Q: The target is D-alanyl carrier protein from Lactobacillales: MKEQIFDIIETVSGTDEFREDLDMDLFEEGILDSMRAIMLIVELEGAFDISLPPSEMDREDWNTANKIAARVQEKKDEN

The starting design is a 77-residue minibinder: SEEEDEEEYRRRIRFYRREFRRAVRTLIRMAEEADEGDEEAIRLILRLAPTMFDYFVANLAREYRRYLERRARRRRQ

Modelled complex:
């Protein structure tokens, strides 16, 4: 699951730079911006058949690849 | 510090407001393509627009709520 999530992040952001440090802040590093974050949400929801409501996610809760993966896993486990 | 925290919230609010304006302009451009009968543009709008609005509404609401909570604490002091 993590590898598929990371592949989606790479595709949406256009870079694999985050793989060097899975805890880097993707927004501060310029890897994600608002539109890419929105696309990422939509792509993850479709790929894993889950709901990722932005109202439930503060930016600090999902600003790294590791946190994104944990959130997707959490939502998948709720099914 | 309180001044640094207040500055951080103002920066976040300005950031989301600016990004929301850009996203709305993008949505309008997509809608112009849809007016020409482009079914792919229509599908793209339907796929992205709800999440786009939810994203910005949620983030702006969160930051404004934090601002009001901070103001309420200052008044009690």
């Amino acid at each position: 699951m993590k590898e598929q999530i990371f592949d989606i992040i790479e595709t949406v952001s256009g870079t694999d730079e985050f793989r060097e440090d899975l805890d880097m802040d993707l927004f501060e590093e310029g890897i994600l911006d608002s539109m890419r974050a929105i696309m990422l949400i939509v792509e993850l929801e479709g790929a894993f058949d889950i709901s990722l409501p932005p109202s439930e996610m503060d930016r600090e809760d999902w600003n790294t690849a590791n946190k994104i993966a944990a959130r997707v896993q959490e939502k998948k486990d709720e099914n | 510090s309180e001044e640094e925290d207040e500055e951080e919230y103002r920066r976040r609010i300005r950031f989301y407001r600016r990004e929301f304006r850009r996203a709305v302009r993008t949505l309008i451009r997509m809608a112009e393509e849809a007016d020409e009968g482009d079914e792919e543009a229509i599908r793209l709008i339907l796929r992205l627009a709800p999440t786009m609005f939810d994203y910005f509404v949620a983030n702006l609401a969160r930051e404004y709520r934090r601002y009001l909570e901070r103001r309420a604490r200052r008044r009690r002091q």

A: All structures and binding outcomes here are computed predictions, not measurements.

Q: What should I anticipate from Glu19Gln/Phe56Tyr in the binder?

A: A decline in predicted binding. Glu19, on the binder's first helix, grazes target Ser34, while Phe56, on the second, rests against target Ser34 and Ile38. With a charge removed and a hydroxyl added, the candidate cannot be placed reliably, and neither mutation can be blamed alone.

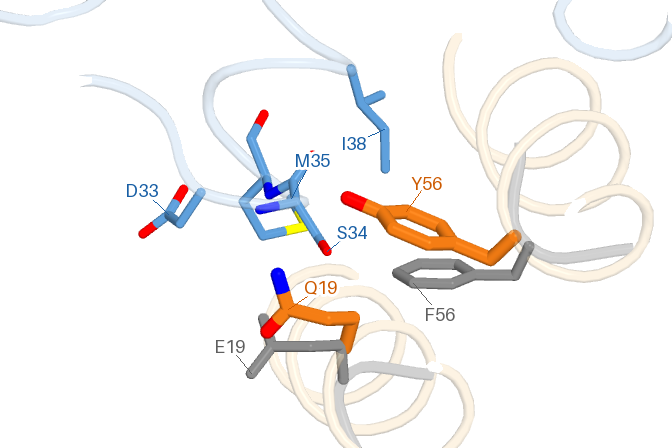
Glu19Gln/Phe56Tyr is overlaid on the earlier pose near target Ser34 and Ile38, with old side chains gray, new ones orange and target residues blue. In every panel, a dashed line is a polar contact in that particular model; the text counts only contacts that most of the models share.

Q: What is the binding consequence of Tyr55Glu/Ala58Lys?

A: Reduced binding is predicted. On the second helix, Tyr55 lies against target Ser34, Ala37, Ile38, Pro54 and Trp62, and Ala58 meets target Pro54 and Ser55. Charged replacements probably suit this largely nonpolar surface poorly, though their contacts are uncertain.

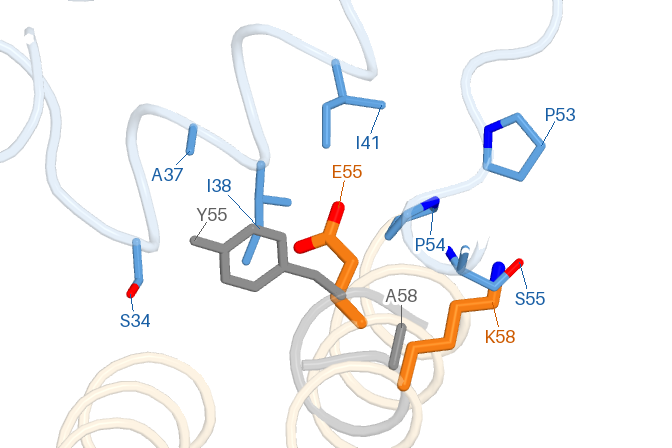
Tyr55Glu/Ala58Lys is overlaid on the earlier pose near target Ala37, Ile38, Pro54 and Ser55.

Q: Is complex formation favoured or disfavoured by Glu19Leu?

A: Disfavoured, in the prediction, with no dependable arrangement of the complex. The position may prefer a polar group, but the glutamate's faint contact with target Ser34 hardly explains the loss.

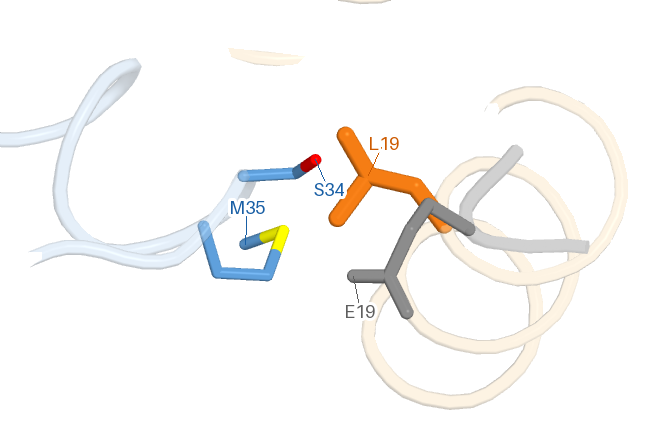
Glu19Leu is overlaid on the earlier pose beside target Ser34 and Met35.

Q: What does Arg62Lys do to affinity?

A: It lowers predicted affinity. Arg62, on the second helix, hydrogen-bonds to the backbone of target Pro54, Ser55 and Met57 and leans on Asp58. Lysine keeps the charge but may be unable to reproduce those bonds, and the candidate's placement is uncertain.

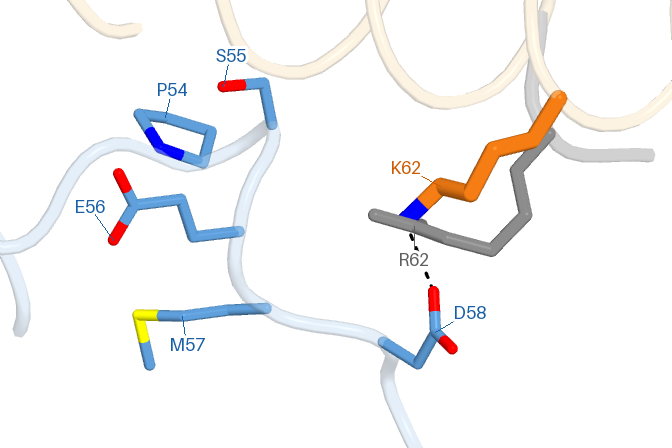
Arg62Lys is shown with target Pro54, Ser55, Met57 and Asp58.

Q: Would Leu48Gln help or hurt the interaction?

A: It is expected to hurt. Leu48, on the second helix, sits against target Val42, and with glutamine no trustworthy complex emerges. A polar amide is plausibly a poor partner for valine's hydrocarbon side chain.

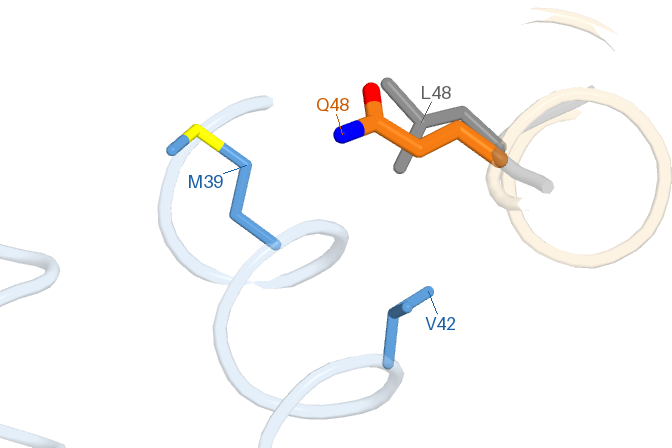
Leu48Gln appears beside target Met39 and Val42.

Q: Is Asn59Gln a gain or a loss?

A: A predicted gain, so it enters the working design. Asn59, on the second helix, has no consistent target contact, whereas glutamine, longer by a methylene, just reaches target Met57. The extra reach may help, though so light a touch is a thin explanation.

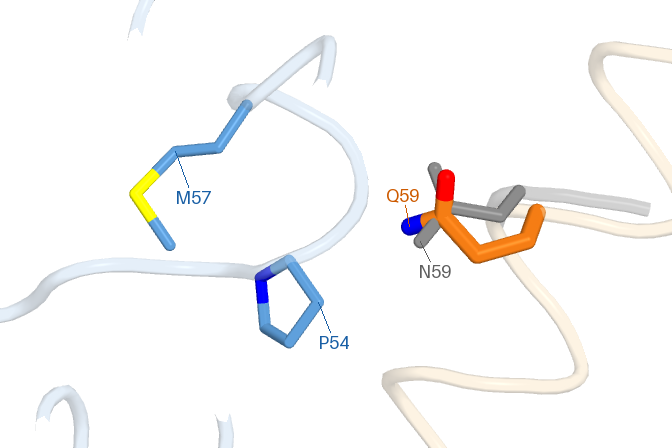
Asn59Gln is shown with target Pro54 and Met57.

Q: What would you expect from Leu48Gln/Phe56Tyr?

A: A large decline in predicted binding. In the working design, Leu48 contacts target Met39 and Val42, and Phe56 contacts target Ser34 and Ile38. The candidate has no reliable placement, perhaps because both mutations bring polar groups to a mostly greasy surface. The tyrosine's own share is not isolated.

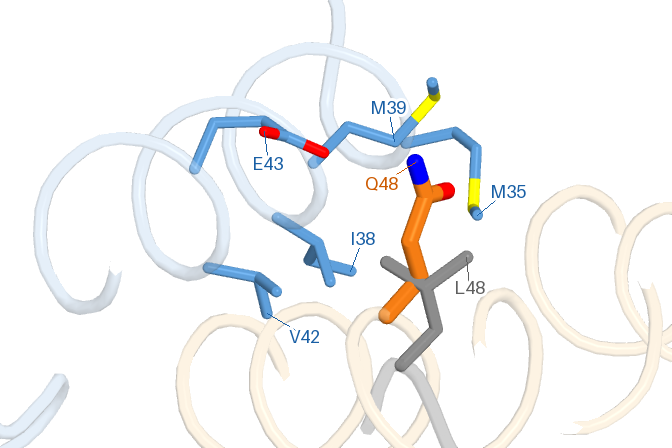
Leu48Gln is overlaid on the earlier pose near target Ile38, Met39 and Val42.

Q: How would you summarise the effect of Arg62Ile?

A: Predicted binding is about the same, and the working design keeps arginine. Here Arg62 hydrogen-bonds to the backbone of target Ser55 and forms a salt bridge with Asp58. Isoleucine gives up both but still lies against Asp58. Since lysine fares worse in the starting design, positive charge seems neither necessary nor sufficient here.

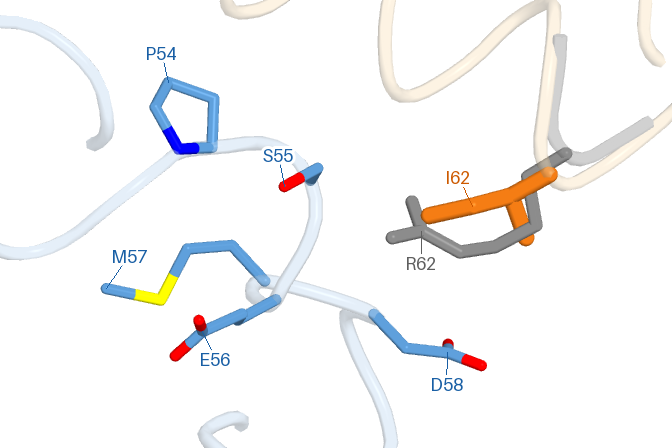
Arg62Ile appears alongside target Ser55 and Asp58.

Q: Does Arg47Lys favour or disfavour the complex?

A: Neither, as modelled, so it is not carried forward. Both side chains rest on target Val42 from the second helix, suggesting that either one's hydrocarbon stem can supply this contact.

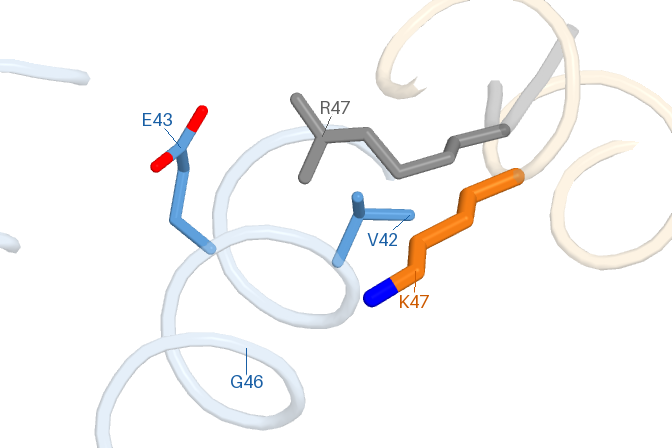
Arg47Lys is shown with target Val42, Glu43 and Gly46.

Q: How does affinity respond to Leu48Ile/Arg66Trp?

A: Computed affinity holds steady, and the working design is unchanged. Ile48 keeps target Met39 but loses Val42. Farther along the second helix, Trp66 gives up arginine's salt bridge to target Asp58 and finds no lasting partner, while binder Met52 gains contact with target Met35. These changes may offset one another.

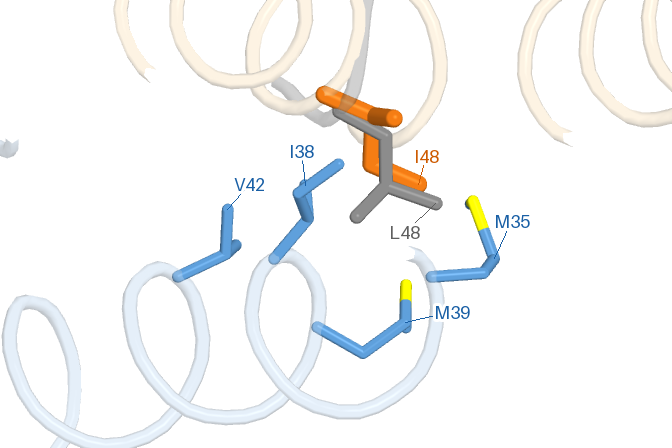
Leu48Ile is drawn with target Met35, Ile38, Met39 and Val42.

Q: Does Leu60Glu/Arg66Lys help or hurt?

A: It helps predicted binding, and both mutations join the working design. Binder position 60, on the second helix, has no persistent target contact before or after. Lys66 trades arginine's salt bridge with target Asp58 for glancing contacts with that residue and the target's Glu60. The contacts do not explain the gain, and neither mutation can take sole credit.

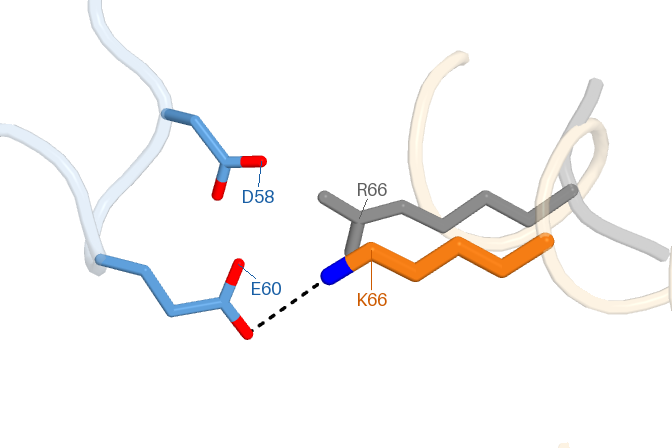
Arg66Lys is shown near target Asp58 and Glu60.

Q: Would you call Leu44Asp a gain or a loss?

A: A large predicted loss. Leu44, on the second helix, skims target Val42 and Glu43, whereas aspartate forms a salt bridge with target Arg36. The switch of partners suggests a shifted binding arrangement, and a new salt bridge need not mean a better overall fit.

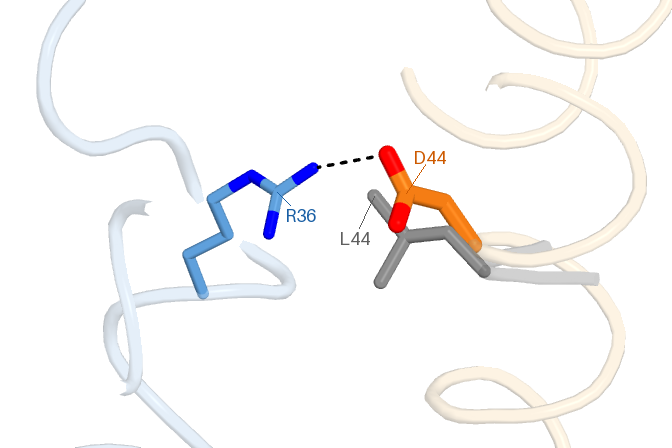
Leu44Asp is shown with target Arg36, the old binder overlaid on the new pose.

Q: What outcome do you anticipate for Phe15Asn?

A: A decline in modelled binding. Phe15, on the first helix, brushes target Arg59, while asparagine makes no sustained contact. Target Arg59 gains bonds to binder Glu19 and Tyr55, and binder Lys66 pairs with target Asp58. However, binder Glu19 and Arg62 lose their hydrogen bonds to the target backbone at Ser34 and Pro54, respectively. The ring may help maintain the more favourable arrangement.

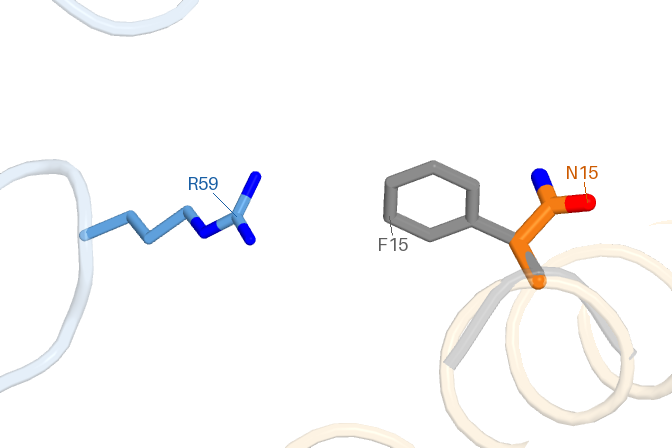
Phe15Asn appears beside target Arg59.

Q: What does Ala23Arg mean for binding?

A: Greatly reduced binding is predicted. Ala23, on the first helix, lies just within reach of target Met35. A long, charged arginine may not fit there, although the candidate's placement is too uncertain to show a clash.

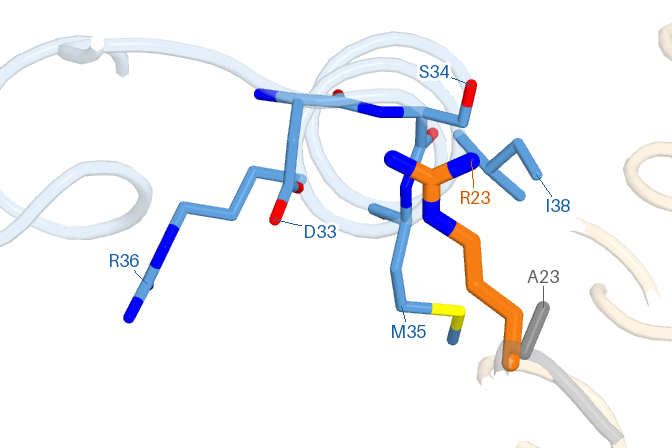
Ala23Arg is overlaid on the earlier pose near target Ser34, Met35 and Arg36.

Q: Is the complex favoured or disfavoured by Ala34Val/Arg62Ile?

A: Favoured, by prediction, and both mutations are kept. Binder position 34 is in a loop, without regular target contact either way. Ile62 stays against target Asp58 but lacks arginine's hydrogen bonds to the Pro54 and Ser55 backbone.

Elsewhere, binder Phe15 settles against target Arg59, Tyr55 meets target Ala37, and Arg47 exchanges target Val42 for a salt bridge with Glu45. Binder Thr51 loses target Ile41, and Arg12 is no longer close to the like-charged target Arg59. This resettling may underlie the gain. Arg62Ile alone is neutral in an earlier working design, so the credit stays with the pair.

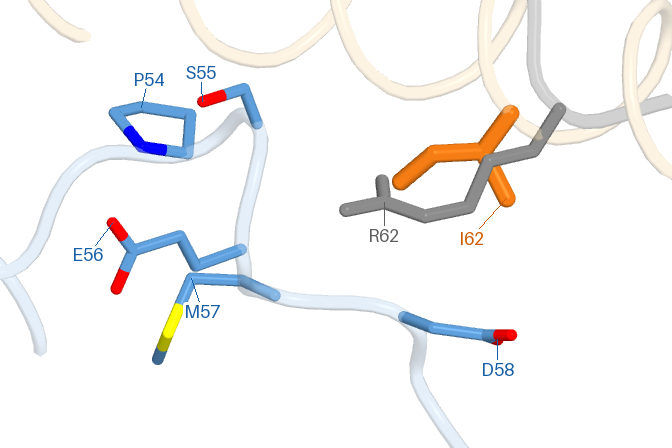
Arg62Ile is drawn with target Pro54, Ser55 and Asp58.

Q: What happens to affinity with Glu19Leu/Met52Glu?

A: Predicted affinity falls sharply, and no convincing complex forms. Glu19 now hydrogen-bonds to the side chain and backbone of target Ser34 and forms a salt bridge with Arg59, while Met52, on the second helix, rests on target Ile38. Leucine cannot make those bonds, and glutamate brings charge to a nonpolar contact, so either could contribute.

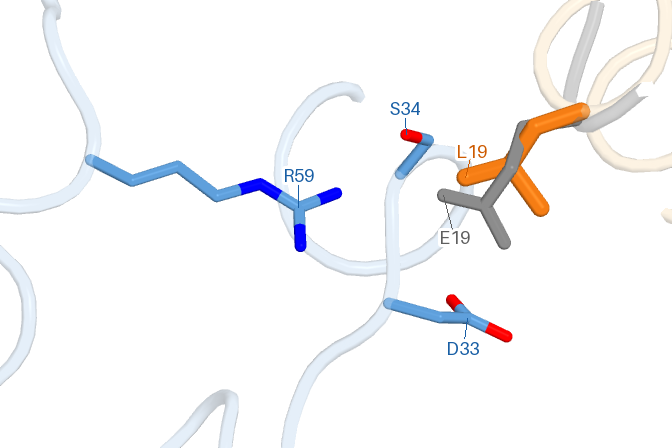
Glu19Leu is overlaid on the earlier pose near target Asp33, Ser34 and Arg59.

Q: Would Glu19Leu alone help or hurt this working design?

A: It is predicted to hurt badly, leaving the binding geometry unresolved. Even with Met52 intact, replacing this glutamate is enough for a large loss, probably because its polar bonds to target Ser34 and Arg59 are removed.

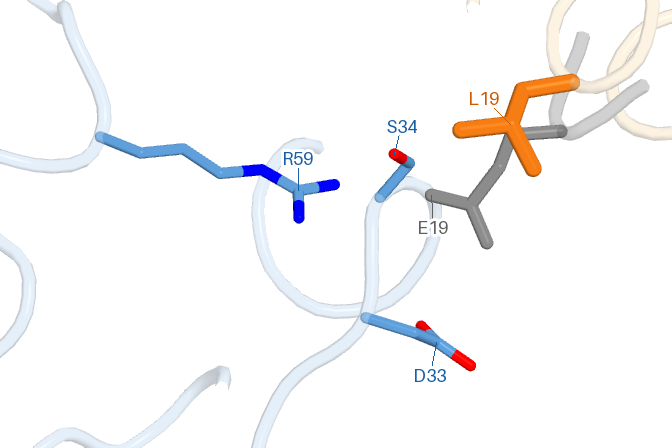
Glu19Leu is shown with target Asp33, Ser34 and Arg59.

Q: Does Met52Gln amount to a gain or a loss?

A: A large loss in computed binding, with no reliable docking. Glutamine is close to methionine in size, so its polarity is the likelier problem beside target Ile38, whose side chain offers an amide no hydrogen bonds.

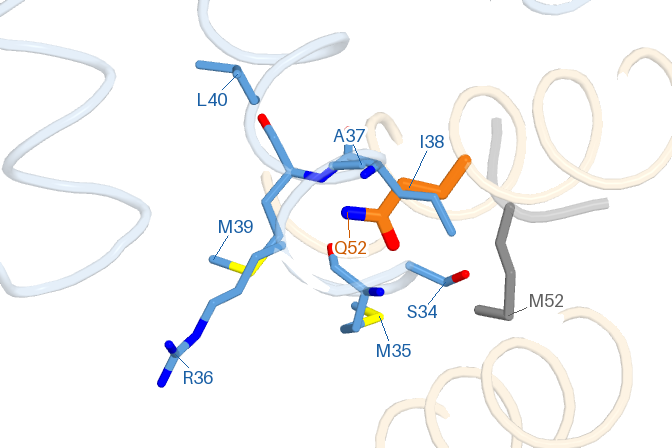
Met52Gln is overlaid on the earlier pose near target Met35, Ile38 and Met39.

Q: What would you anticipate from Met52Ala?

A: An improvement in predicted binding, and it is adopted. Alanine still touches target Ile38, while binder Leu27 gains contact with target Met35 and binder Arg47 returns to target Val42. A small nonpolar residue may let the helices settle more snugly without the polarity of glutamine or glutamate.

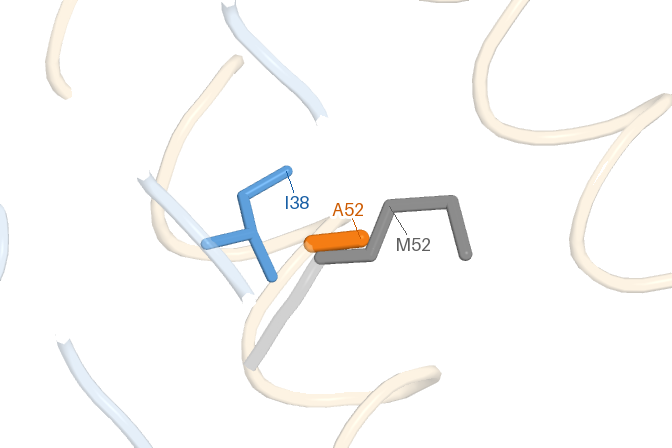
Met52Ala appears beside target Ile38.

Q: Which design comes out best overall?

A: The one carrying Ala34Val/Met52Ala/Asn59Gln/Leu60Glu/Arg62Ile/Arg66Lys. Its predicted binding is far better than the starting design's, and its interface is modelled with confidence.

Its sequence is: SEEEDEEEYRRRIRFYRREFRRAVRTLIRMAEEVDEGDEEAIRLILRLAPTAFDYFVAQEAIEYRKYLERRARRRRQ

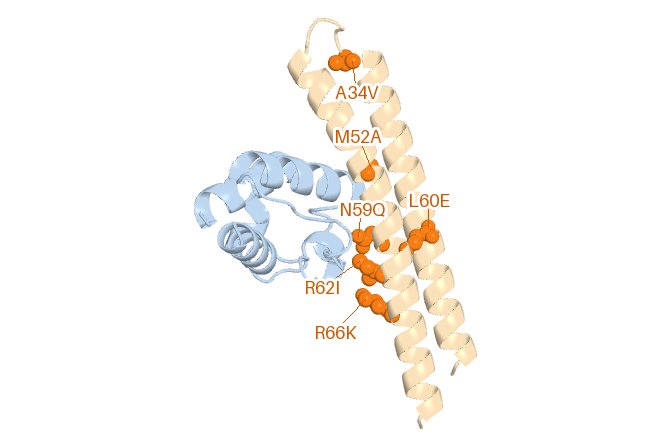
The whole final complex is shown with the target pale blue, the binder pale orange and side chains that differ from the start as orange spheres.

Q: What does this target want from a binder?

A: The predictions favour a largely nonpolar face against target Met35, Ala37, Ile38, Met39 and Val42. Binder Leu48, Thr51, Ala52, Tyr55 and Phe56 gather around target Ile38, with binder Thr26 and Leu27 covering target Met35 and Ala58 meeting target Pro54. Position 48 appears to want a hydrophobic side chain, and position 52 does best with a small nonpolar one. The aromatic residues at 55 and 56 look worth keeping, though their replacements appear only in paired mutations.

Around that core, the predictions favour binder Glu19 for hydrogen bonds to target Ser34, Phe15 against target Arg59, and glutamine over asparagine at binder position 59. Binder Arg22 forms a salt bridge with target Asp33, as Lys66 does with target Asp58 and Glu60. Binder position 62 can meet target Asp58 with an uncharged isoleucine.

They disfavour polar replacements at binder positions 48 and 52, leucine at 19, asparagine at 15, arginine at 23 and aspartate at 44. Similar size or charge is no guarantee of preserving predicted binding, as Met52Gln and Arg62Lys show.